# Editing a minibinder against a SigE family sigma factor

The target is a SigE family RNA polymerase sigma factor.

Target sequence: MAKQTRDAEFTEFVASRSGWLRKVAYLLCGDWHRADDLVQETITRLYVNWSRAARMENLDGYARRTLVNVFLGEQRTSWWRRTVRTGTEPDVAEVTGTDLDTSLDLRRALATLPPRQRATVVLRYYCDLTVEQAAEALGCSSGNVKSQSSRALDSLRSRLTPRPAAAERTP

Starting binder sequence: MKELRRFKRFVIREVAEYRRKYKEALRDGGSTPAQVRDYRFMARFFRRQYLNLRRRRPRAFRPQ

The two are predicted to dock like this:
């Protein structure tokens, strides 16, 4: 009986939250295939720990923290790939089928940030988390979140602002 | 682990359930377009989950 209720609660969570988990994952990974893999590993971890997660006051925060932990852990184990191939081989093919609120220029700019800075910006400004909530998700101090956000935003501005012609960017 | 085997069974069940709901919604006409879209989305979502469980991931996600 508890298992049936647990599964129903979990399914409802997935039905209501998988969309934004996928979008957050896309902003972190830069491609939909890796984003789907990230979400699916996150979903696995949430299911395994669901009895605890379902009782948390901030379940959405826990889910985001889990997603970020999977993402950052994946970056650590992927250092082999960064060493072997660093060219511009990633292409525009991952743009097909995506027309979310994210422009191609924004996605490319986010991809230039170190993984922890990228996660910080995505949590603070896309997910609209407070500094404290982002610090919880990242497992760091609020001061660290503020400094990482500032450095990341400076980097993003230099990437997104055309200099020769006035900034005539639509919103 | 027993939790991972339970998760795999749960995912398989959800794929079958949402595919059935989707087919019934198309046939029956009593579902809203949003419900039809949600059933299809959930069937695809759990199918991807199932395929991911069949593929072994690098150890980054599953510490030994």
């Amino acid at each position: 009986m508890a298992k049936q209720t647990r599964d129903a609660e979990f399914t409802e969570f997935v039905a209501s939250r998988s969309g934004w988990l996928r979008k957050v994952a896309y902003l972190l990974c830069g491609d939909w295939h890796r984003a789907d893999d990230l979400v699916q590993e996150t979903i696995t971890r949430l299911y395994v720990n669901w009895s605890r997660a379902a009782r948390m006051e901030n379940l959405d925060g826990y889910a985001r923290r889990t997603l970020v932990n999977v993402f950052l852990g994946e970056q650590r184990t992927s250092w082999w790939r960064r060493t072997v191939r660093t060219g511009t081989e990633p292409d525009v093919a991952e743009v097909t089928g995506t027309d979310l609120d994210t422009s191609l220029d924004l996605r490319r700019a986010l991809a230039t940030l170190p993984p922890r800075q990228r996660a910080t910006v995505v949590l603070r400004y896309y997910c609209d988390l407070t500094v404290e909530q982002a610090a919880e998700a990242l497992g760091c101090s609020s001061g660290n979140v503020k400094s990482q956000s500032s450095r990341a935003l400076d980097s993003l501005r230099s990437r997104l602002t055309p200099r020769p012609a006035a900034a005539e960017r639509t919103p | 682990m027993k939790e991972l085997r339970r998760f795999k069974r749960f995912v398989i069940r959800e794929v079958a359930e949402y595919r059935r709901k989707y087919k019934e919604a198309l046939r029956d006409g009593g579902s809203t377009p949003a419900q039809v879209r949600d059933y299809r989305f959930m069937a695809r979502f759990f199918r991807r989950q199932y395929l991911n469980l069949r593929r072994r991931r690098p150890r980054a996600f599953r510490p030994q």

No experiment stands behind these structures or binding outcomes; all are computed predictions.

## 1. Histidine in place of Arg48

Does histidine in place of Arg48 make the binder less effective? Yes, it is predicted to bind less well. Arg48, on the binder's second helix, forms a salt bridge with target Asp36 and rests against target Gln40. Histidine is shorter and mostly uncharged, so it probably loses that bridge, though the candidate has no reliable pose to confirm this. The starting design remains the reference, the best design so far.

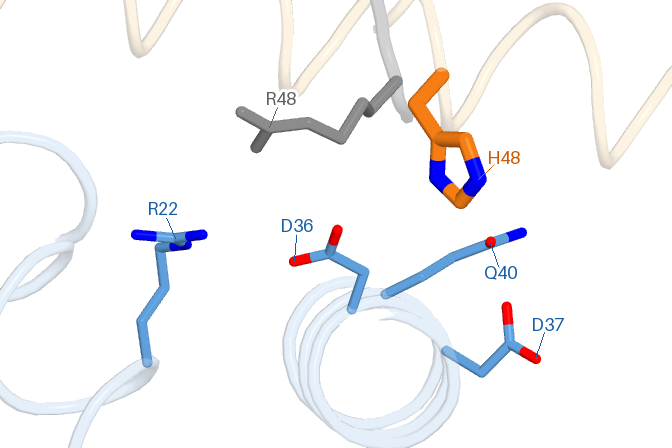
Histidine (new, orange) in place of binder Arg48 (old, gray), with target Arg22, Asp36, Asp37 and Gln40 in blue. Dashes in these pictures mark polar contacts in a single prediction; the text follows the consensus of the predictions, so the two can differ.

## 2. Arginine in place of Gln49

Does binding get worse or better with arginine in place of binder Gln49? Worse, the prediction says. From the second helix, glutamine hydrogen-bonds to the target's Thr44 and Gln40 backbone. The candidate cannot be placed with confidence, but a long, charged arginine plausibly fits this spot poorly. Gln49 stays.

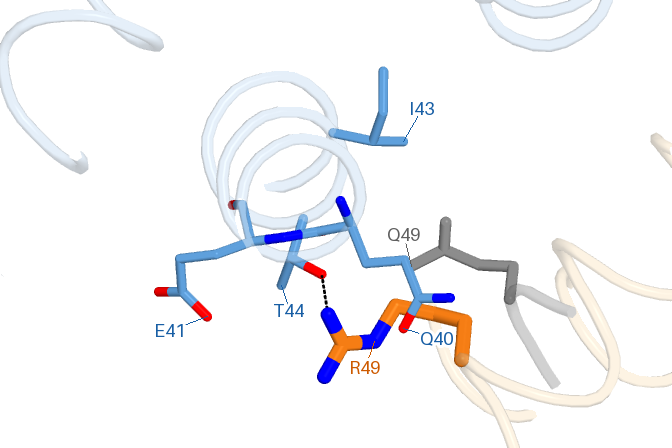
Arginine in place of binder Gln49, with target Gln40, Glu41, Ile43 and Thr44.

## 3. Tyrosine in place of Phe10

Would tyrosine in place of binder Phe10 make the candidate bind any differently from the reference? Yes, more strongly, by prediction. Either ring, projecting from the first helix, lies against target Asp7, Phe10 and Tyr47. Tyrosine adds a hydrogen bond to target Thr11, and binder Glu14 now packs there too. The gain probably comes from adding a polar contact without sacrificing packing. This candidate becomes the reference.

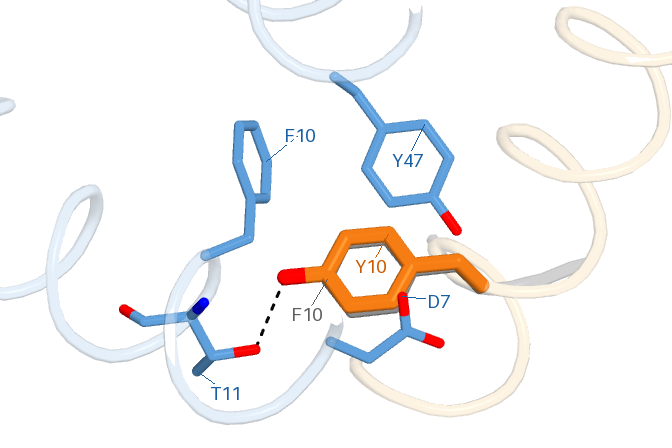
Tyrosine in place of binder Phe10, with target Asp7, Phe10, Thr11 and Tyr47.

## 4. Leucine in place of Gln49

Is leucine in place of binder Gln49 beneficial, detrimental or neutral? Strongly detrimental to predicted binding. In the current reference, glutamine simply leans on target Gln40, while the leucine candidate has no dependable pose. The hydrogen bonds seen in the starting design suggest that this site prefers a polar tip, which leucine lacks. The edit is dropped.

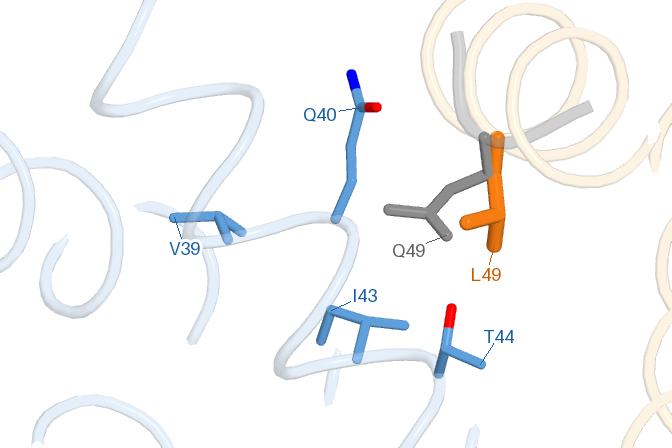
Leucine in place of binder Gln49, overlaid on the reference pose, with target Val39, Gln40, Ile43 and Thr44.

## 5. Leucine in place of Arg6

Which way does binding move with leucine in place of binder Arg6? Downward, as computed. This first-helix arginine sits close to the target's own Arg6, so removing its charge looks attractive. Yet it also packs against that residue and target Tyr47. Those contacts may outweigh the repulsion, although the candidate's placement is uncertain. Arginine is kept.

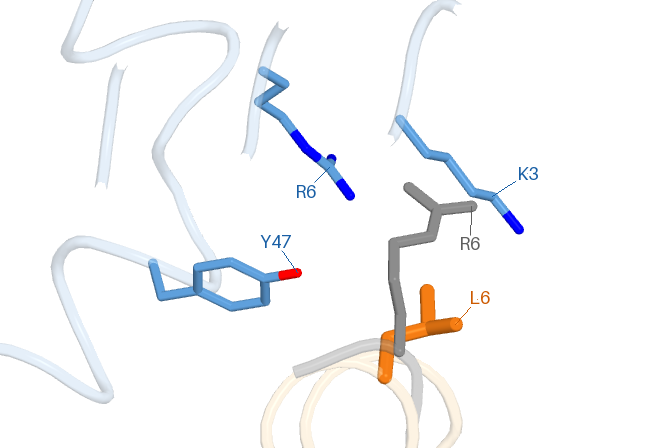
Leucine in place of binder Arg6, with target Lys3, Arg6 and Tyr47.

## 6. Valine in place of Phe46

Is valine in place of binder Phe46 better, worse or a tie? Far worse in predicted binding. Phe46, on the second helix, only grazes target Val14, and no trustworthy pose emerges for the candidate, so contacts do not explain the drop. The ring may instead support the binder's own fold. The reference is unchanged.

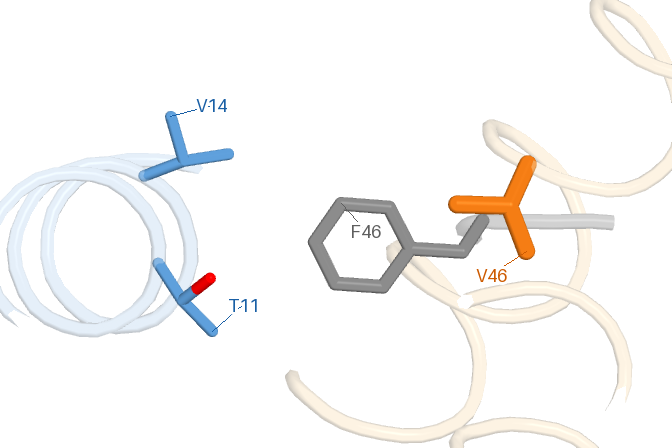
Valine in place of binder Phe46, with target Thr11 and Val14.

## 7. Threonine in place of Gln49

Does threonine in place of Gln49 weaken the binder's hold? Yes, according to the prediction. Glutamine lies against target Gln40; where threonine would lie is unresolved. With arginine and leucine also losing, the site seems to need glutamine's combination of reach and a neutral amide. Gln49 is retained.

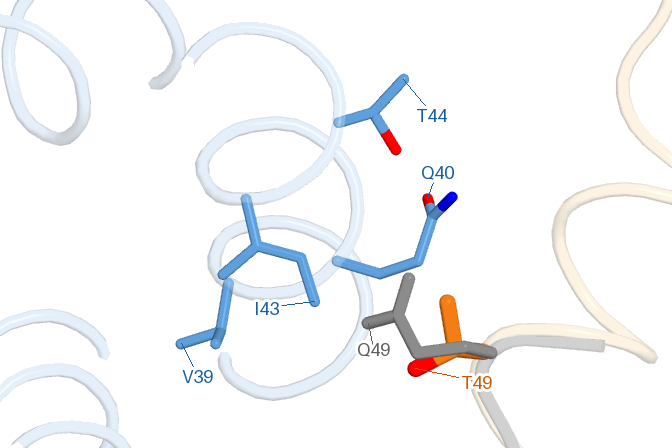
Threonine in place of binder Gln49, with target Val39, Gln40, Ile43 and Thr44.

## 8. Leucine in place of Phe46

Is binding worse or better with leucine in place of binder Phe46? It is expected to be much worse. Again the pose is uncertain, and the ring's faint contact with target Val14 explains little. Leucine suits helices better than valine does, so their shared loss points toward a need for aromatic bulk. Phe46 stays.

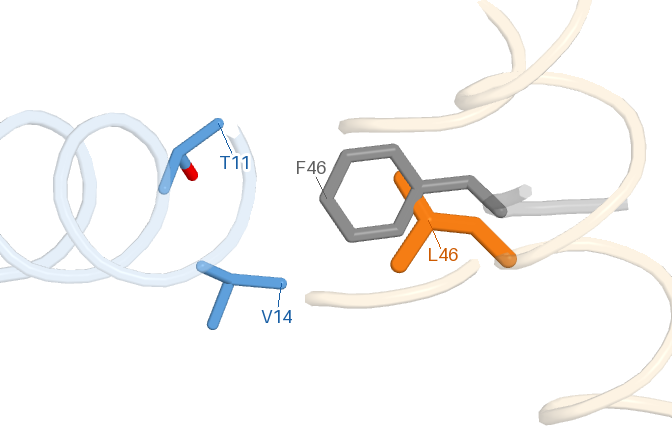
Leucine in place of binder Phe46, with target Thr11 and Val14.

## 9. Alanine in place of Glu3

Would alanine in place of binder Glu3 change binding relative to the reference? Yes, modelled binding weakens. Near the start of the first helix, Glu3 forms a salt bridge with target Arg6 and touches target Val48. Alanine has no charge and little reach, so it may forfeit both, though its pose is unresolved. The edit is set aside.

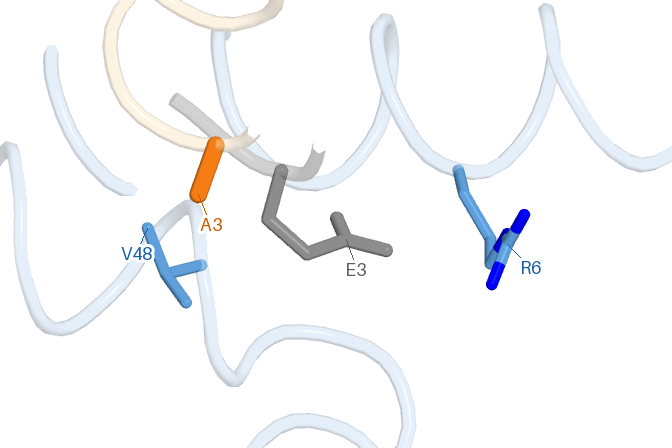
Alanine in place of binder Glu3, with target Arg6 and Val48.

## 10. Arginine in place of Phe41

Would you call arginine in place of binder Phe41 beneficial, detrimental or neutral? Beneficial, in the prediction. The second-helix phenylalanine merely brushes target Ser18, whereas arginine hydrogen-bonds to that serine and to the backbone of target Ala15. A long hydrogen-bond donor seems to use these polar groups better than a ring can. This candidate is the new reference.

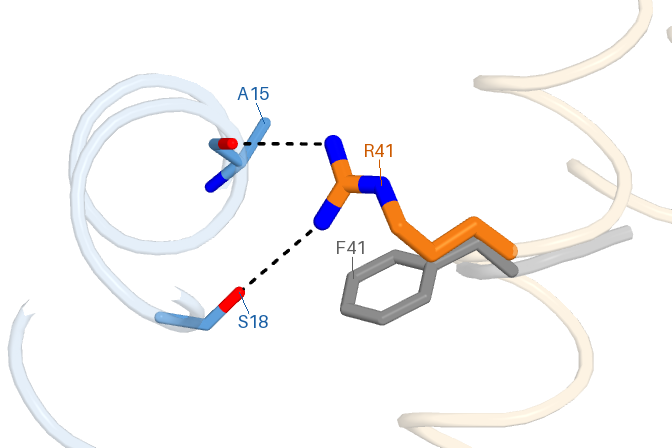
Arginine in place of binder Phe41, with target Ala15 and Ser18.

## 11. Valine in place of Ala60

In which direction does valine in place of binder Ala60 shift binding? In neither, to judge by the prediction. Neither side chain holds a steady contact with the target from this loop position, so the extra bulk apparently has nothing to engage. The reference keeps Ala60.

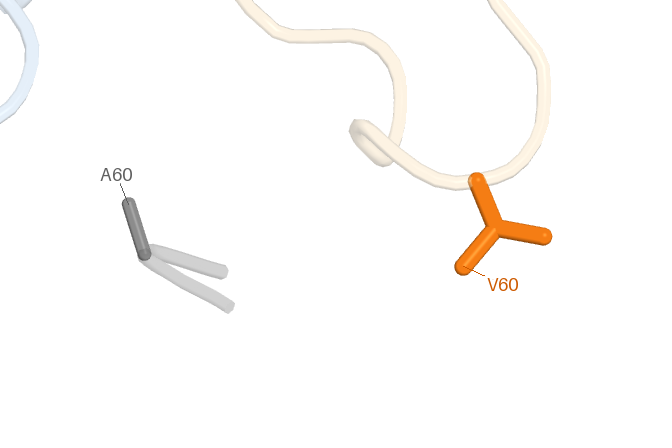
Valine in place of binder Ala60, with the old binder overlaid on the new pose and no target residue close enough to draw.

## 12. Tyrosine in place of Arg57

Does tyrosine in place of binder Arg57 come out better, worse or tied? Far better in computed binding. The loop arginine has no lasting target contact, but tyrosine hydrogen-bonds to target Glu41 and packs against it and target Thr44.

Neighboring binder Arg56 also gains packing against target Glu41 and a salt bridge with target Glu74. Meanwhile, target Gln40 loses packing from binder Arg48 and a hydrogen bond from binder Asn52. Anchoring the loop appears to more than repay those losses, and the edit joins the reference.

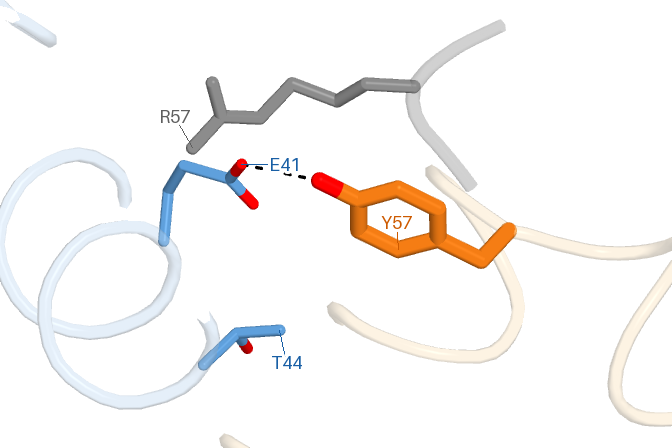
Tyrosine in place of binder Arg57, with the old binder overlaid on the new pose, beside target Glu41 and Thr44.

## 13. Aspartate in place of Glu3

Does aspartate in place of Glu3 make the binder less effective? No, it is predicted to be about equally effective. Both acids touch target Val48, although binder Arg6 loses contact with target Lys3. Given the loss with alanine, an acidic group may matter more here than its exact reach. Glu3 stays.

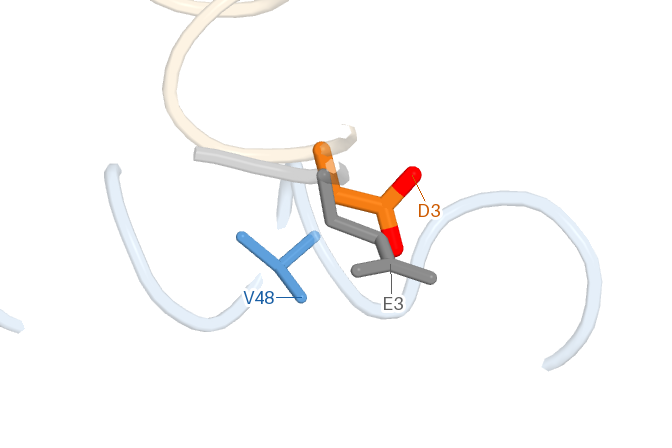
Aspartate in place of binder Glu3, with target Val48.

## 14. Glutamine in place of Glu14

Does binding worsen or improve with glutamine in place of binder Glu14? Most likely neither, the prediction suggests. This first-helix position's hydrogen bond to target Thr11 fades to a light touch, while binder Arg48 regains contact with target Gln40. The bond may be worth little, or its loss may be offset. The reference stands.

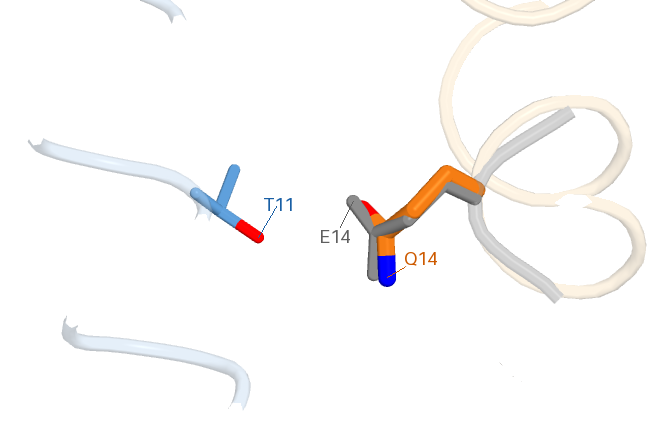
Glutamine in place of binder Glu14, with target Thr11.

## 15. Serine in place of Arg13

Would serine in place of binder Arg13 make any difference to binding? Essentially none is predicted. Arginine reaches from the first helix to form a salt bridge with target Asp7, while serine makes no stable target contact. Water competes for charged groups, which may explain why this bridge counts for little. The edit is not carried forward.

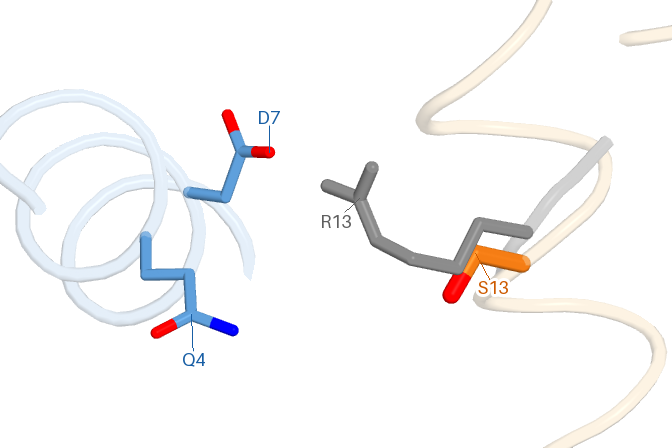
Serine in place of binder Arg13, with target Gln4 and Asp7.

## 16. Tryptophan in place of Phe7

Is tryptophan in place of binder Phe7 helpful, harmful or neutral? Very harmful to modelled binding. Phe7, on the first helix, nestles against target Ile43, Thr44 and Tyr47. Tryptophan trades the Thr44 contact for one with target Phe10, and binder Arg6 gains a salt bridge to target Asp7 and a hydrogen bond to target Tyr47. Those contacts alone do not explain the loss; the larger ring may disturb a snug fit. Phe7 is kept.

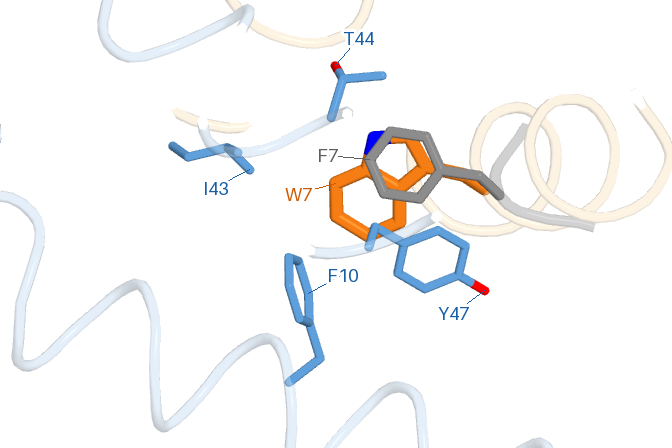
Tryptophan in place of binder Phe7, with target Phe10, Ile43, Thr44 and Tyr47.

## 17. Arginine in place of Glu14

Which way does binding go with arginine in place of binder Glu14? It stays about level in the prediction. Packing replaces the hydrogen bond to target Thr11, binder Arg6 leaves target Lys3, and binder Arg13 loses its bridge to target Asp7. Since both neutralizing and reversing the charge are tolerated, position 14 seems permissive. Glu14 remains.

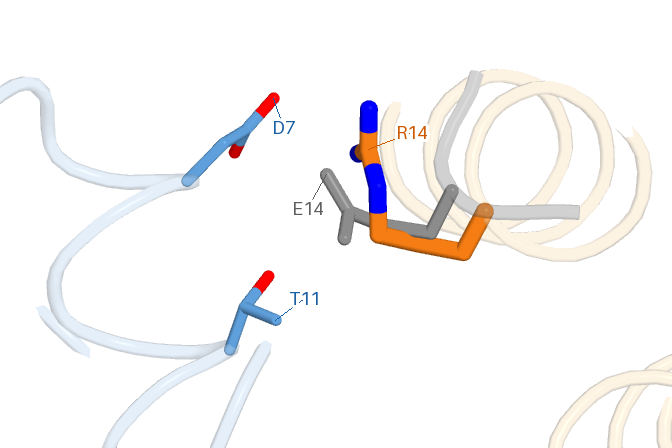
Arginine in place of binder Glu14, with target Asp7 and Thr11.

## What this target wants from a binder

The best design carries Tyr10, Arg41 and Tyr57 and is predicted to bind far better than the starting design.

Final binder sequence: MKELRRFKRYVIREVAEYRRKYKEALRDGGSTPAQVRDYRRMARFFRRQYLNLRRRYPRAFRPQ

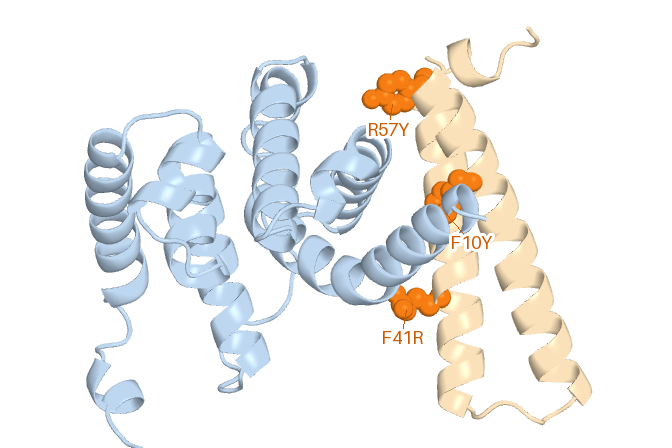
The final complex, with the target pale blue, the binder pale orange and the side chains that differ from the start as orange spheres.

On the binder's first helix, the predictions favor phenylalanine at position 7, against target Ile43, Thr44 and Tyr47, and tyrosine at 10, which combines ring packing with a hydrogen bond to target Thr11. They also favor an acid at 3 and arginine at 6, while positions 13 and 14 tolerate the edits tried.

On the second helix, they favor arginine at 41, donating a hydrogen bond to the target's Ala15 backbone, and glutamine at 49, between target Gln40 and Thr44. Binder Phe46 and Arg48 look worth keeping, though neither makes a firm target contact in the final model. In the loop, tyrosine at 57 gives the largest predicted gain, engaging target Glu41 and Thr44 while binder Arg56 pairs with target Glu41 and Glu74.

The predictions argue against enlarging binder Phe7, shrinking Phe46 or replacing Gln49, and against removing the charged side chains at positions 3, 6 and 48.